A minibinder against the toxin HicA

The starting design is a 90-residue minibinder modelled against the toxin HicA from Candidatus Buchananbacteria. It meets the target with its third and fourth helices and the loop between them. All structures and outcomes here come from computation, and none is measured.

Target sequence: MGHYANVKSKKFIRFLKALANKNPDLELSGGGRHPYKLACIHNGESIPIPSGHAEINKHIVKDIKDYLVEWGICSEEYFDNSV

Starting design: MSDERKERVAELVDALLARFGLSPERRERAQRELRERLARVGPDDPRQVIREALRVANRELGPDRGGLLSPEQTRAVFALRALIRRLLAQ

The two are predicted to dock like this:
């Protein structure tokens, strides 16, 4: 099984919402009529979170992990155990 | 990128871990692993150096028992990222 194969969009968004609720330095904006965007409040870096498909491309999931680690939000191991 | 710069990155990570009270034994183990990871990074890839350093720092600071970094830890890792970027830009 490849890493991050079959990651469901709605579940992934739920995970990101939980992260942002626990860490004030992470912001998840959008939803409903607006695309989701994940941002670090310290430097204005952000990444769009695709929600137009049932599953998220595994390379995008890995990019989001790399940002969360580089922003100091969570460890790689925490992400891998949650996604 | 020179071995000297990679060594300075490893020292910055160790200072962070010391700040948060990791034992000398854990710090030595993390340092050995980080140097091994950095040795595998190519000479013209500063982004990967940053990535490996932050992966080790986050892993050591964010224990598996409920697993998120605290806001204080997050800010320290983010500051470490900035320091490493400055170091590698010289």
């Amino acid at each position: 099984m490849g890493h991050y194969a079959n990651v469901k969009s709605k579940k992934f968004i739920r995970f990101l919402k939980a992260l942002a609720n626990k860490n004030p330095d992470l912001e998840l904006s959008g939803g409903g009529r607006h695309p989701y965007k994940l941002a670090c409040i310290h430097n204005g870096e952000s990444i769009p979170i695709p929600s137009g498909h049932a599953e998220i491309n595994k390379h995008i999931v890995k990019d989001i992990k790399d940002y969360l680690v580089e922003w100091g939000i969570c460890s790689e191991e925490y992400f891998d155990n949650s996604v | 990128m020179s071995d000297e710069r990679k060594e300075r990155v490893a020292e910055l990570v160790d200072a962070l871990l010391a700040r948060f009270g990791l034992s000398p034994e854990r710090r030595e183990r993390a340092q050995r692993e980080l140097r091994e990871r950095l040795a595998r990074v190519g000479p013209d890839d500063p982004r990967q150096v940053i990535r490996e350093a932050l992966r080790v720092a986050n892993r050591e600071l964010g224990p598996d028992r409920g697993g998120l970094l605290s806001p204080e830890q997050t800010r320290a890792v983010f500051a470490l990222r900035a320091l490493i970027r400055r170091l590698l830009a010289q």

Binder helix 3 presents R47, R51 and R55 to an acidic surface formed by the target's D66, E70 and E76. The binder loop sets L68 against target L19, K22 and Y78, and L69 alongside target G72 to C74. Helix 4 crosses the target's G72, W71 and H42, with binder R75 and R81 reaching target D25 and E45, respectively. Each candidate alters the working design, meaning the best binder so far, and is compared with it.

Here is the call for L68D: predicted binding is far down. The loop leucine rests against target L19, K22 and Y78, whose side chains all offer nonpolar surface. Aspartate probably pays heavily to shed water there, and the candidate has no reliable pose.

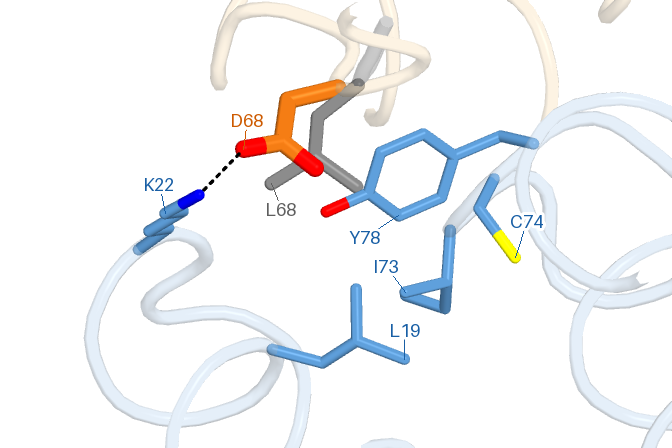
L68D is shown with the old side chain in gray, the new one in orange, and target L19, K22, I73, C74 and Y78 in blue. These views use one predicted model apiece and draw its polar contacts as dashes; the discussion ignores those that don't recur across predictions.

Predicted affinity following G67M decreases sharply. This loop glycine only grazes target Y78, and the methionine candidate cannot be placed with confidence. The loop may need glycine's backbone freedom, or may lack room for a side chain.

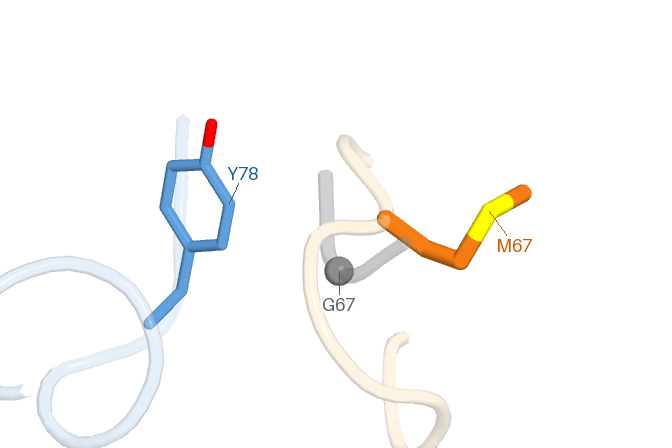
G67M is shown beside target Y78.

If you make L54R and L69A together, modelled binding goes far down. Binder L54, in helix 3, lies against target E70, while L69 covers target G72 and C74 and shares a backbone hydrogen bond with target I73. No dependable pose emerges. Alanine removes packing surface and arginine may fit poorly despite the nearby acid, but their effects cannot be separated.

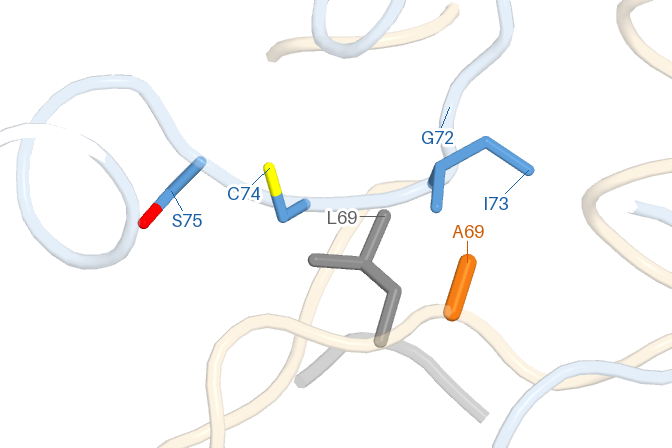
L69A is shown with target G72, I73, C74 and S75.

If R59Q is made, binding is expected to be poorer. The helix 3 arginine leans on target E77, whereas the glutamine candidate's placement is uncertain. Even without a salt bridge, a positive charge plausibly helps beside this acid.

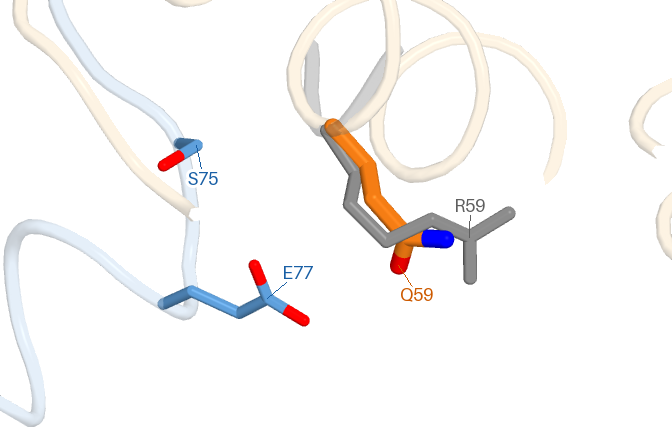
R59Q is shown near target S75 and E77.

The computed affinity of N58W declines steeply relative to the working design. From helix 3, asparagine hydrogen-bonds to the backbone of target V69 and fits against target C74 and S75. Tryptophan yields no convincing pose, probably because its ring is too bulky for a site so close to the target's main chain.

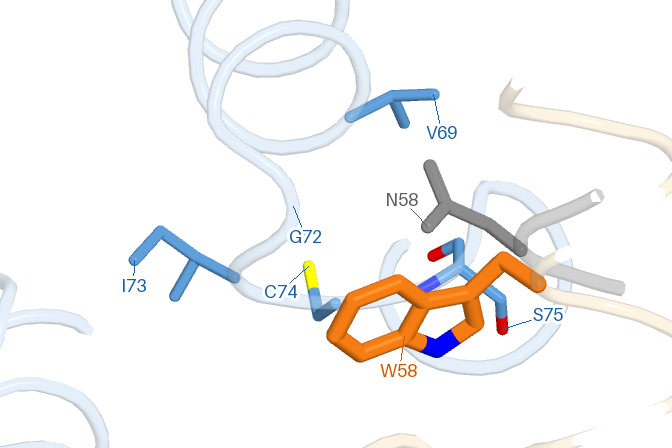
N58W is shown with target V69 and G72 through S75.

For R51N, the prediction is that binding is far down. This helix 3 arginine forms salt bridges with target D66 and E70. Asparagine is neutral and presumably too short to span those acids, and the complex is no longer confidently modelled.

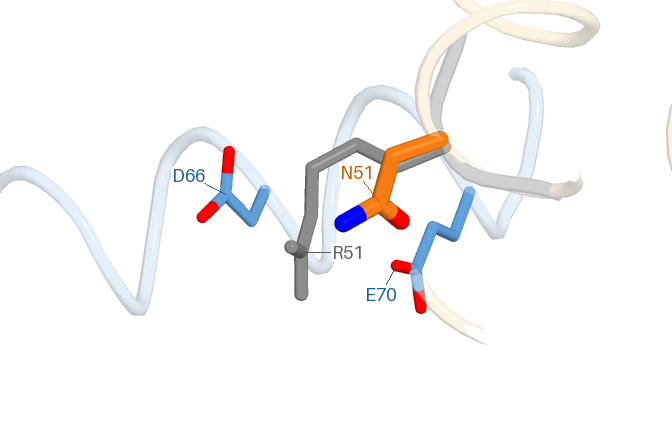
R51N, laid onto the earlier design's pose, is shown with target D66 and E70.

Following L69F, predicted affinity decreases. Leucine fits over target G72 and C74, while phenylalanine leaves the pose unresolved. Both are hydrophobic, so shape seems to matter where the loop pairs with the backbone of target I73.

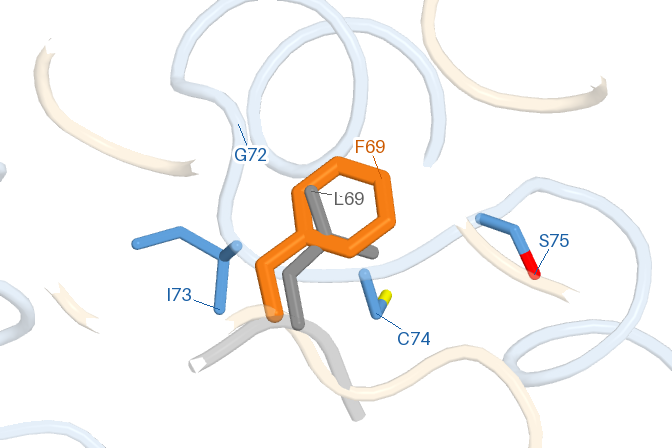
L69F is shown with target G72 through S75.

If you make D64G, computed binding goes down. This loop aspartate has no steady contact with the target, and the candidate has no reliable pose, so contacts do not explain the loss. Glycine might make the loop too flexible.

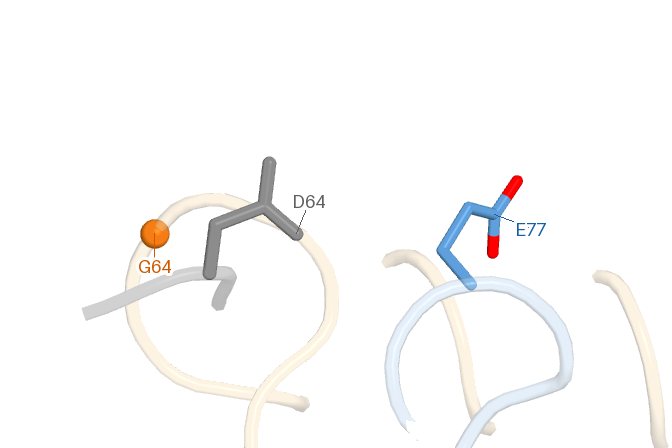
D64G is shown with target E77.

If P71Y and R75A are both made, binding is expected to be much poorer. In helix 4, the proline sits against target P24, and the arginine pairs with target D25 while resting on target H42. The candidate cannot be placed securely. Losing the salt bridge, replacing a compact ring near the start of the helix, or both could be responsible.

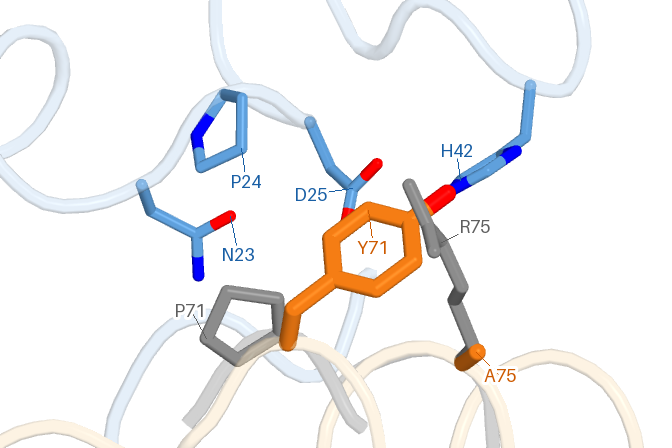
P71Y and R75A, laid onto the earlier design's pose, are shown with target N23, P24, D25 and H42.

The modelled affinity of R47L declines relative to the working design. The helix 3 arginine forms a salt bridge with target E70, which leucine cannot do. That missing attraction may explain why the pose becomes uncertain.

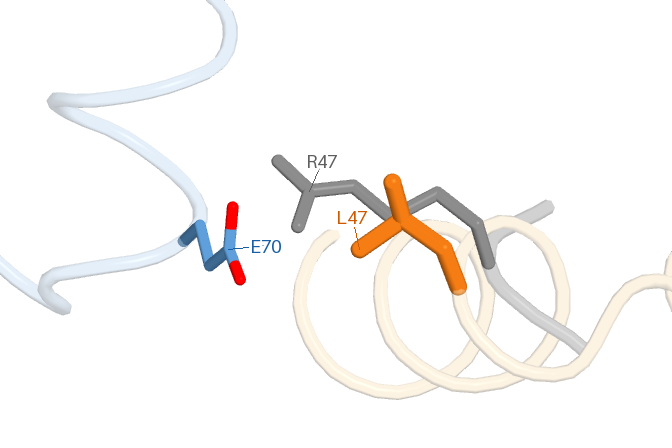
R47L is shown beside target E70.

Here is the call for A82D: predicted binding is up. Neither alanine nor aspartate at this helix 4 position touches the target steadily, and elsewhere binder L68 loses its contact with target K22. The contacts do not account for the gain. A82D is carried into the working design.

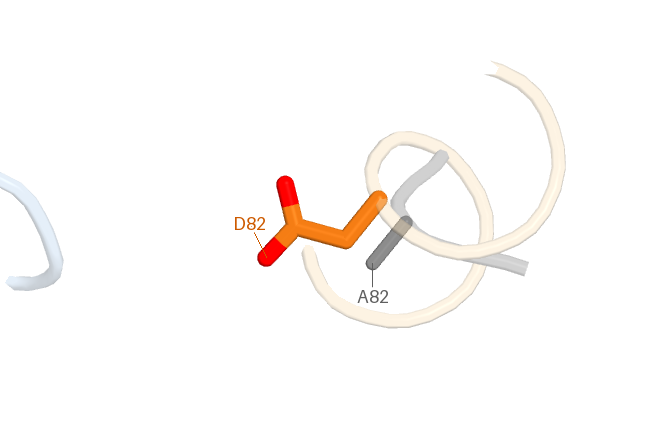
A82D is shown with no target residue close enough to draw.

With this new reference, predicted affinity following R75A alone decreases. Alanine gives up the salt bridge to target D25 and only brushes target H42, against which arginine packs. The position therefore appears to benefit from a long, positively charged side chain.

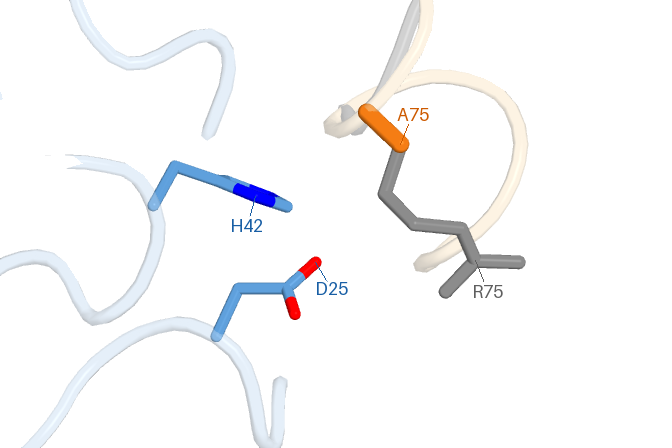
R75A is shown with target D25 and H42.

If you make F78I, modelled binding goes up greatly. In the working design, this helix 4 phenylalanine contacts target C40, H42, N43 and W71, whereas isoleucine keeps only H42 and W71. A smaller, branched side chain may let the helix seat more comfortably, suggesting that fit matters more here than breadth of contact. F78I joins A82D in the working design.

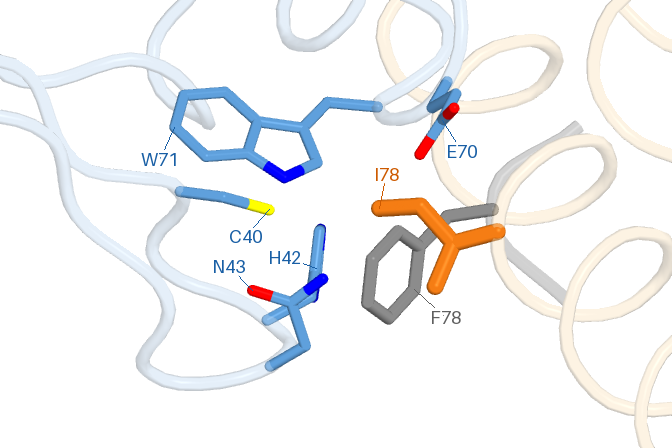
F78I is shown with target C40, H42, N43, E70 and W71.

If R85L is made, binding is expected to be much poorer. The arginine, farther along helix 4, only just reaches target E45, and leucine makes no lasting contact. Elsewhere, binder R81 gains contact with target W71 and binder R51 is no longer close to target K62, but binder T74 and R75 both lose their hold on target D25. A peripheral charge may thus help position the whole helix.

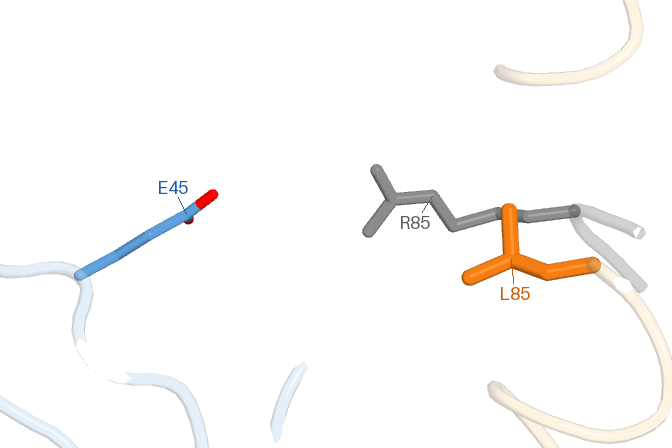
R85L is shown near target E45.

The computed affinity of the candidate combining R59E and R75K declines steeply, and no trustworthy pose remains. R59E puts an acid where arginine lies against target E77, inviting repulsion. R75K keeps its charge but may not reproduce arginine's fit with target D25 and H42. Neither change is tested alone, so the cause stays open.

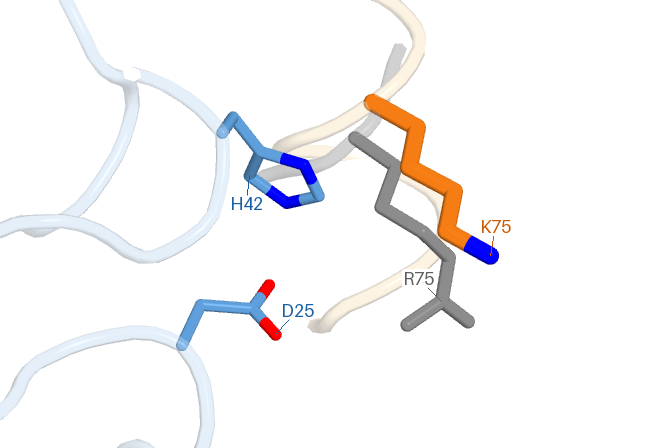
R75K is shown with target D25 and H42.

For R81Y, the prediction is that binding is far down. In the working design, this helix 4 arginine makes salt bridges to target E45 and E70. Tyrosine hydrogen-bonds to the former and still lies against the latter, but neutral contacts seem a poor substitute for a charge between acids.

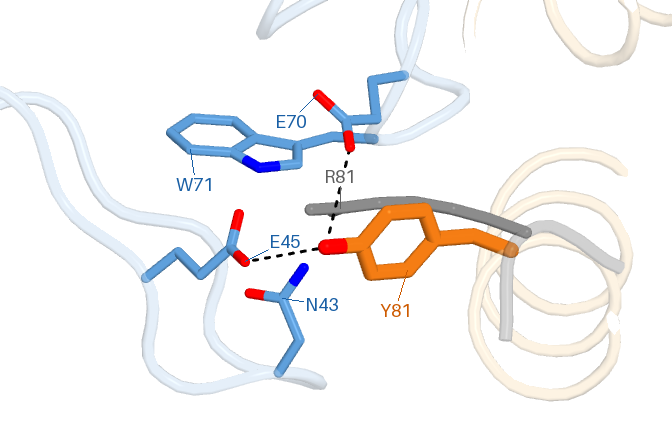
R81Y is shown with target N43, E45, E70 and W71.

Predicted affinity following S2T and P63A together increases. One position lies near the binder's amino terminus and the other at the end of helix 3, and neither contacts the target steadily before or after. An effect on the binder's own fold is possible, but the contacts offer no explanation and neither change can take sole credit. Both enter the working design.

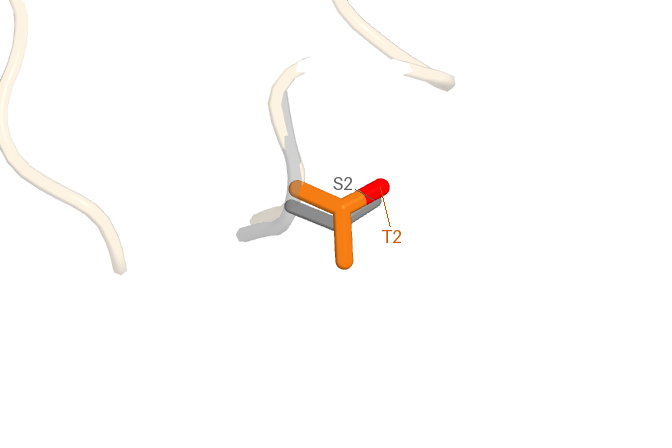
S2T is shown with no target residue near enough to draw.

If you make V77L and R81A in helix 4, modelled binding goes far down. Leucine keeps valine's contact with target G72, while alanine forfeits the salt bridges to target E45 and E70. In helix 3, binder R51 loses its bridge to target D66, and binder N58 trades packing against target C74 for a hydrogen bond to the backbone of target S75. The lost charge is a plausible cause, consistent with R81Y, although V77L may contribute.

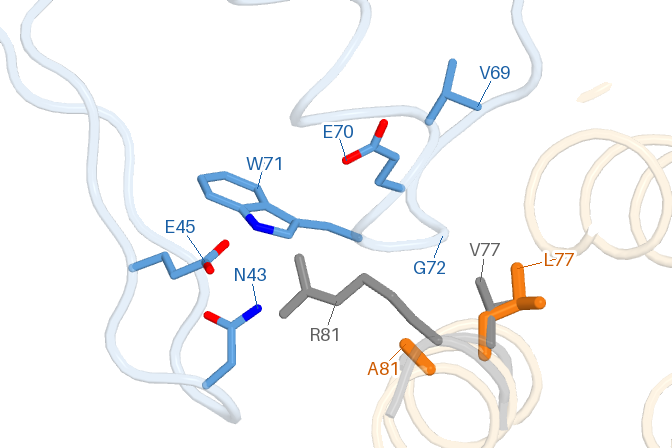
V77L and R81A are shown with target N43, E45 and V69 through G72.

If L69I is made, binding is expected to be much poorer. Isoleucine preserves the loop's packing along target G72 to C74 and its backbone bond with target I73, even adding a backbone hydrogen bond to target N23. However, binder N58 stops packing against target C74, and binder R75 loses its salt bridge to target D25. Branching next to the backbone may shift the neighboring helices. Together with L69F, this suggests a preference for leucine's particular shape.

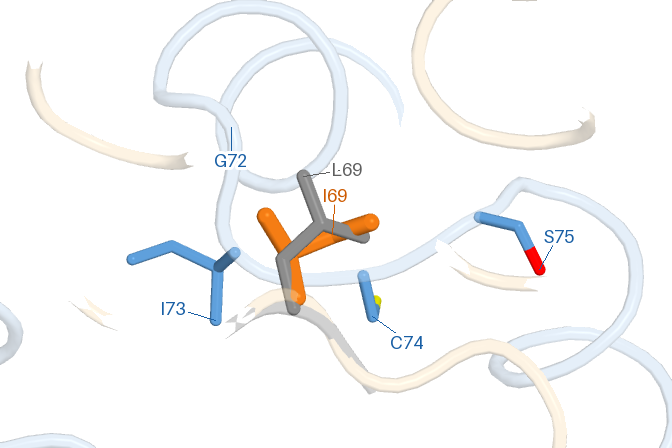
L69I is shown with target G72, I73, C74 and S75.

The best design overall carries S2T, P63A, F78I and A82D. Its interface is modelled with confidence, and it is predicted to bind far better than the starting design.

Final design: MTDERKERVAELVDALLARFGLSPERRERAQRELRERLARVGPDDPRQVIREALRVANRELGADRGGLLSPEQTRAVIALRDLIRRLLAQ

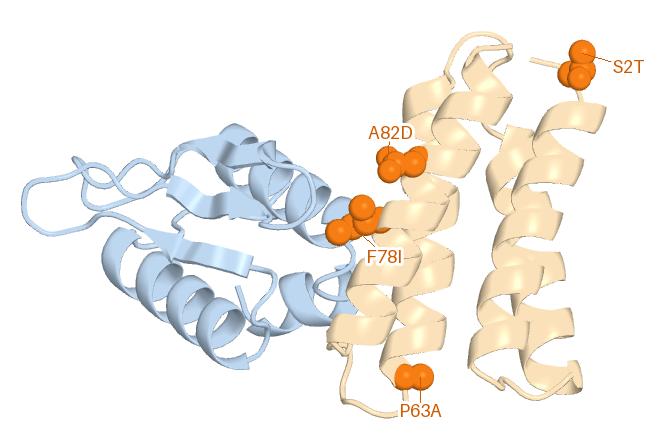
The whole final complex is shown with the target in pale blue, the binder in pale orange, and side chains that differ from the start as orange spheres.

Against this target, the predictions favor arginines facing the acidic surface. In the final model, binder R51 pairs with target D66, R55 with target D66 and E76, R75 with target D25, R81 with target E45 and E70, and R85 with target E45. Binder R59 rests against target E77, and arginine is also preferred to leucine at binder position 47, although its initial salt bridge is absent from the final model.

Between these charges, the predictions favor a close fit from modest side chains. The binder uses N58 and T74 to hydrogen-bond with the target's backbone, G67 and L69 to pair main chain with main chain, L68 to cover target K22 and Y78, and isoleucine at position 78 to meet target H42 and W71. They disfavor neutralizing the interface arginines, placing an acid at binder position 68 or glycine at 64, adding bulk at 58 or 67, and reshaping the leucine at 69.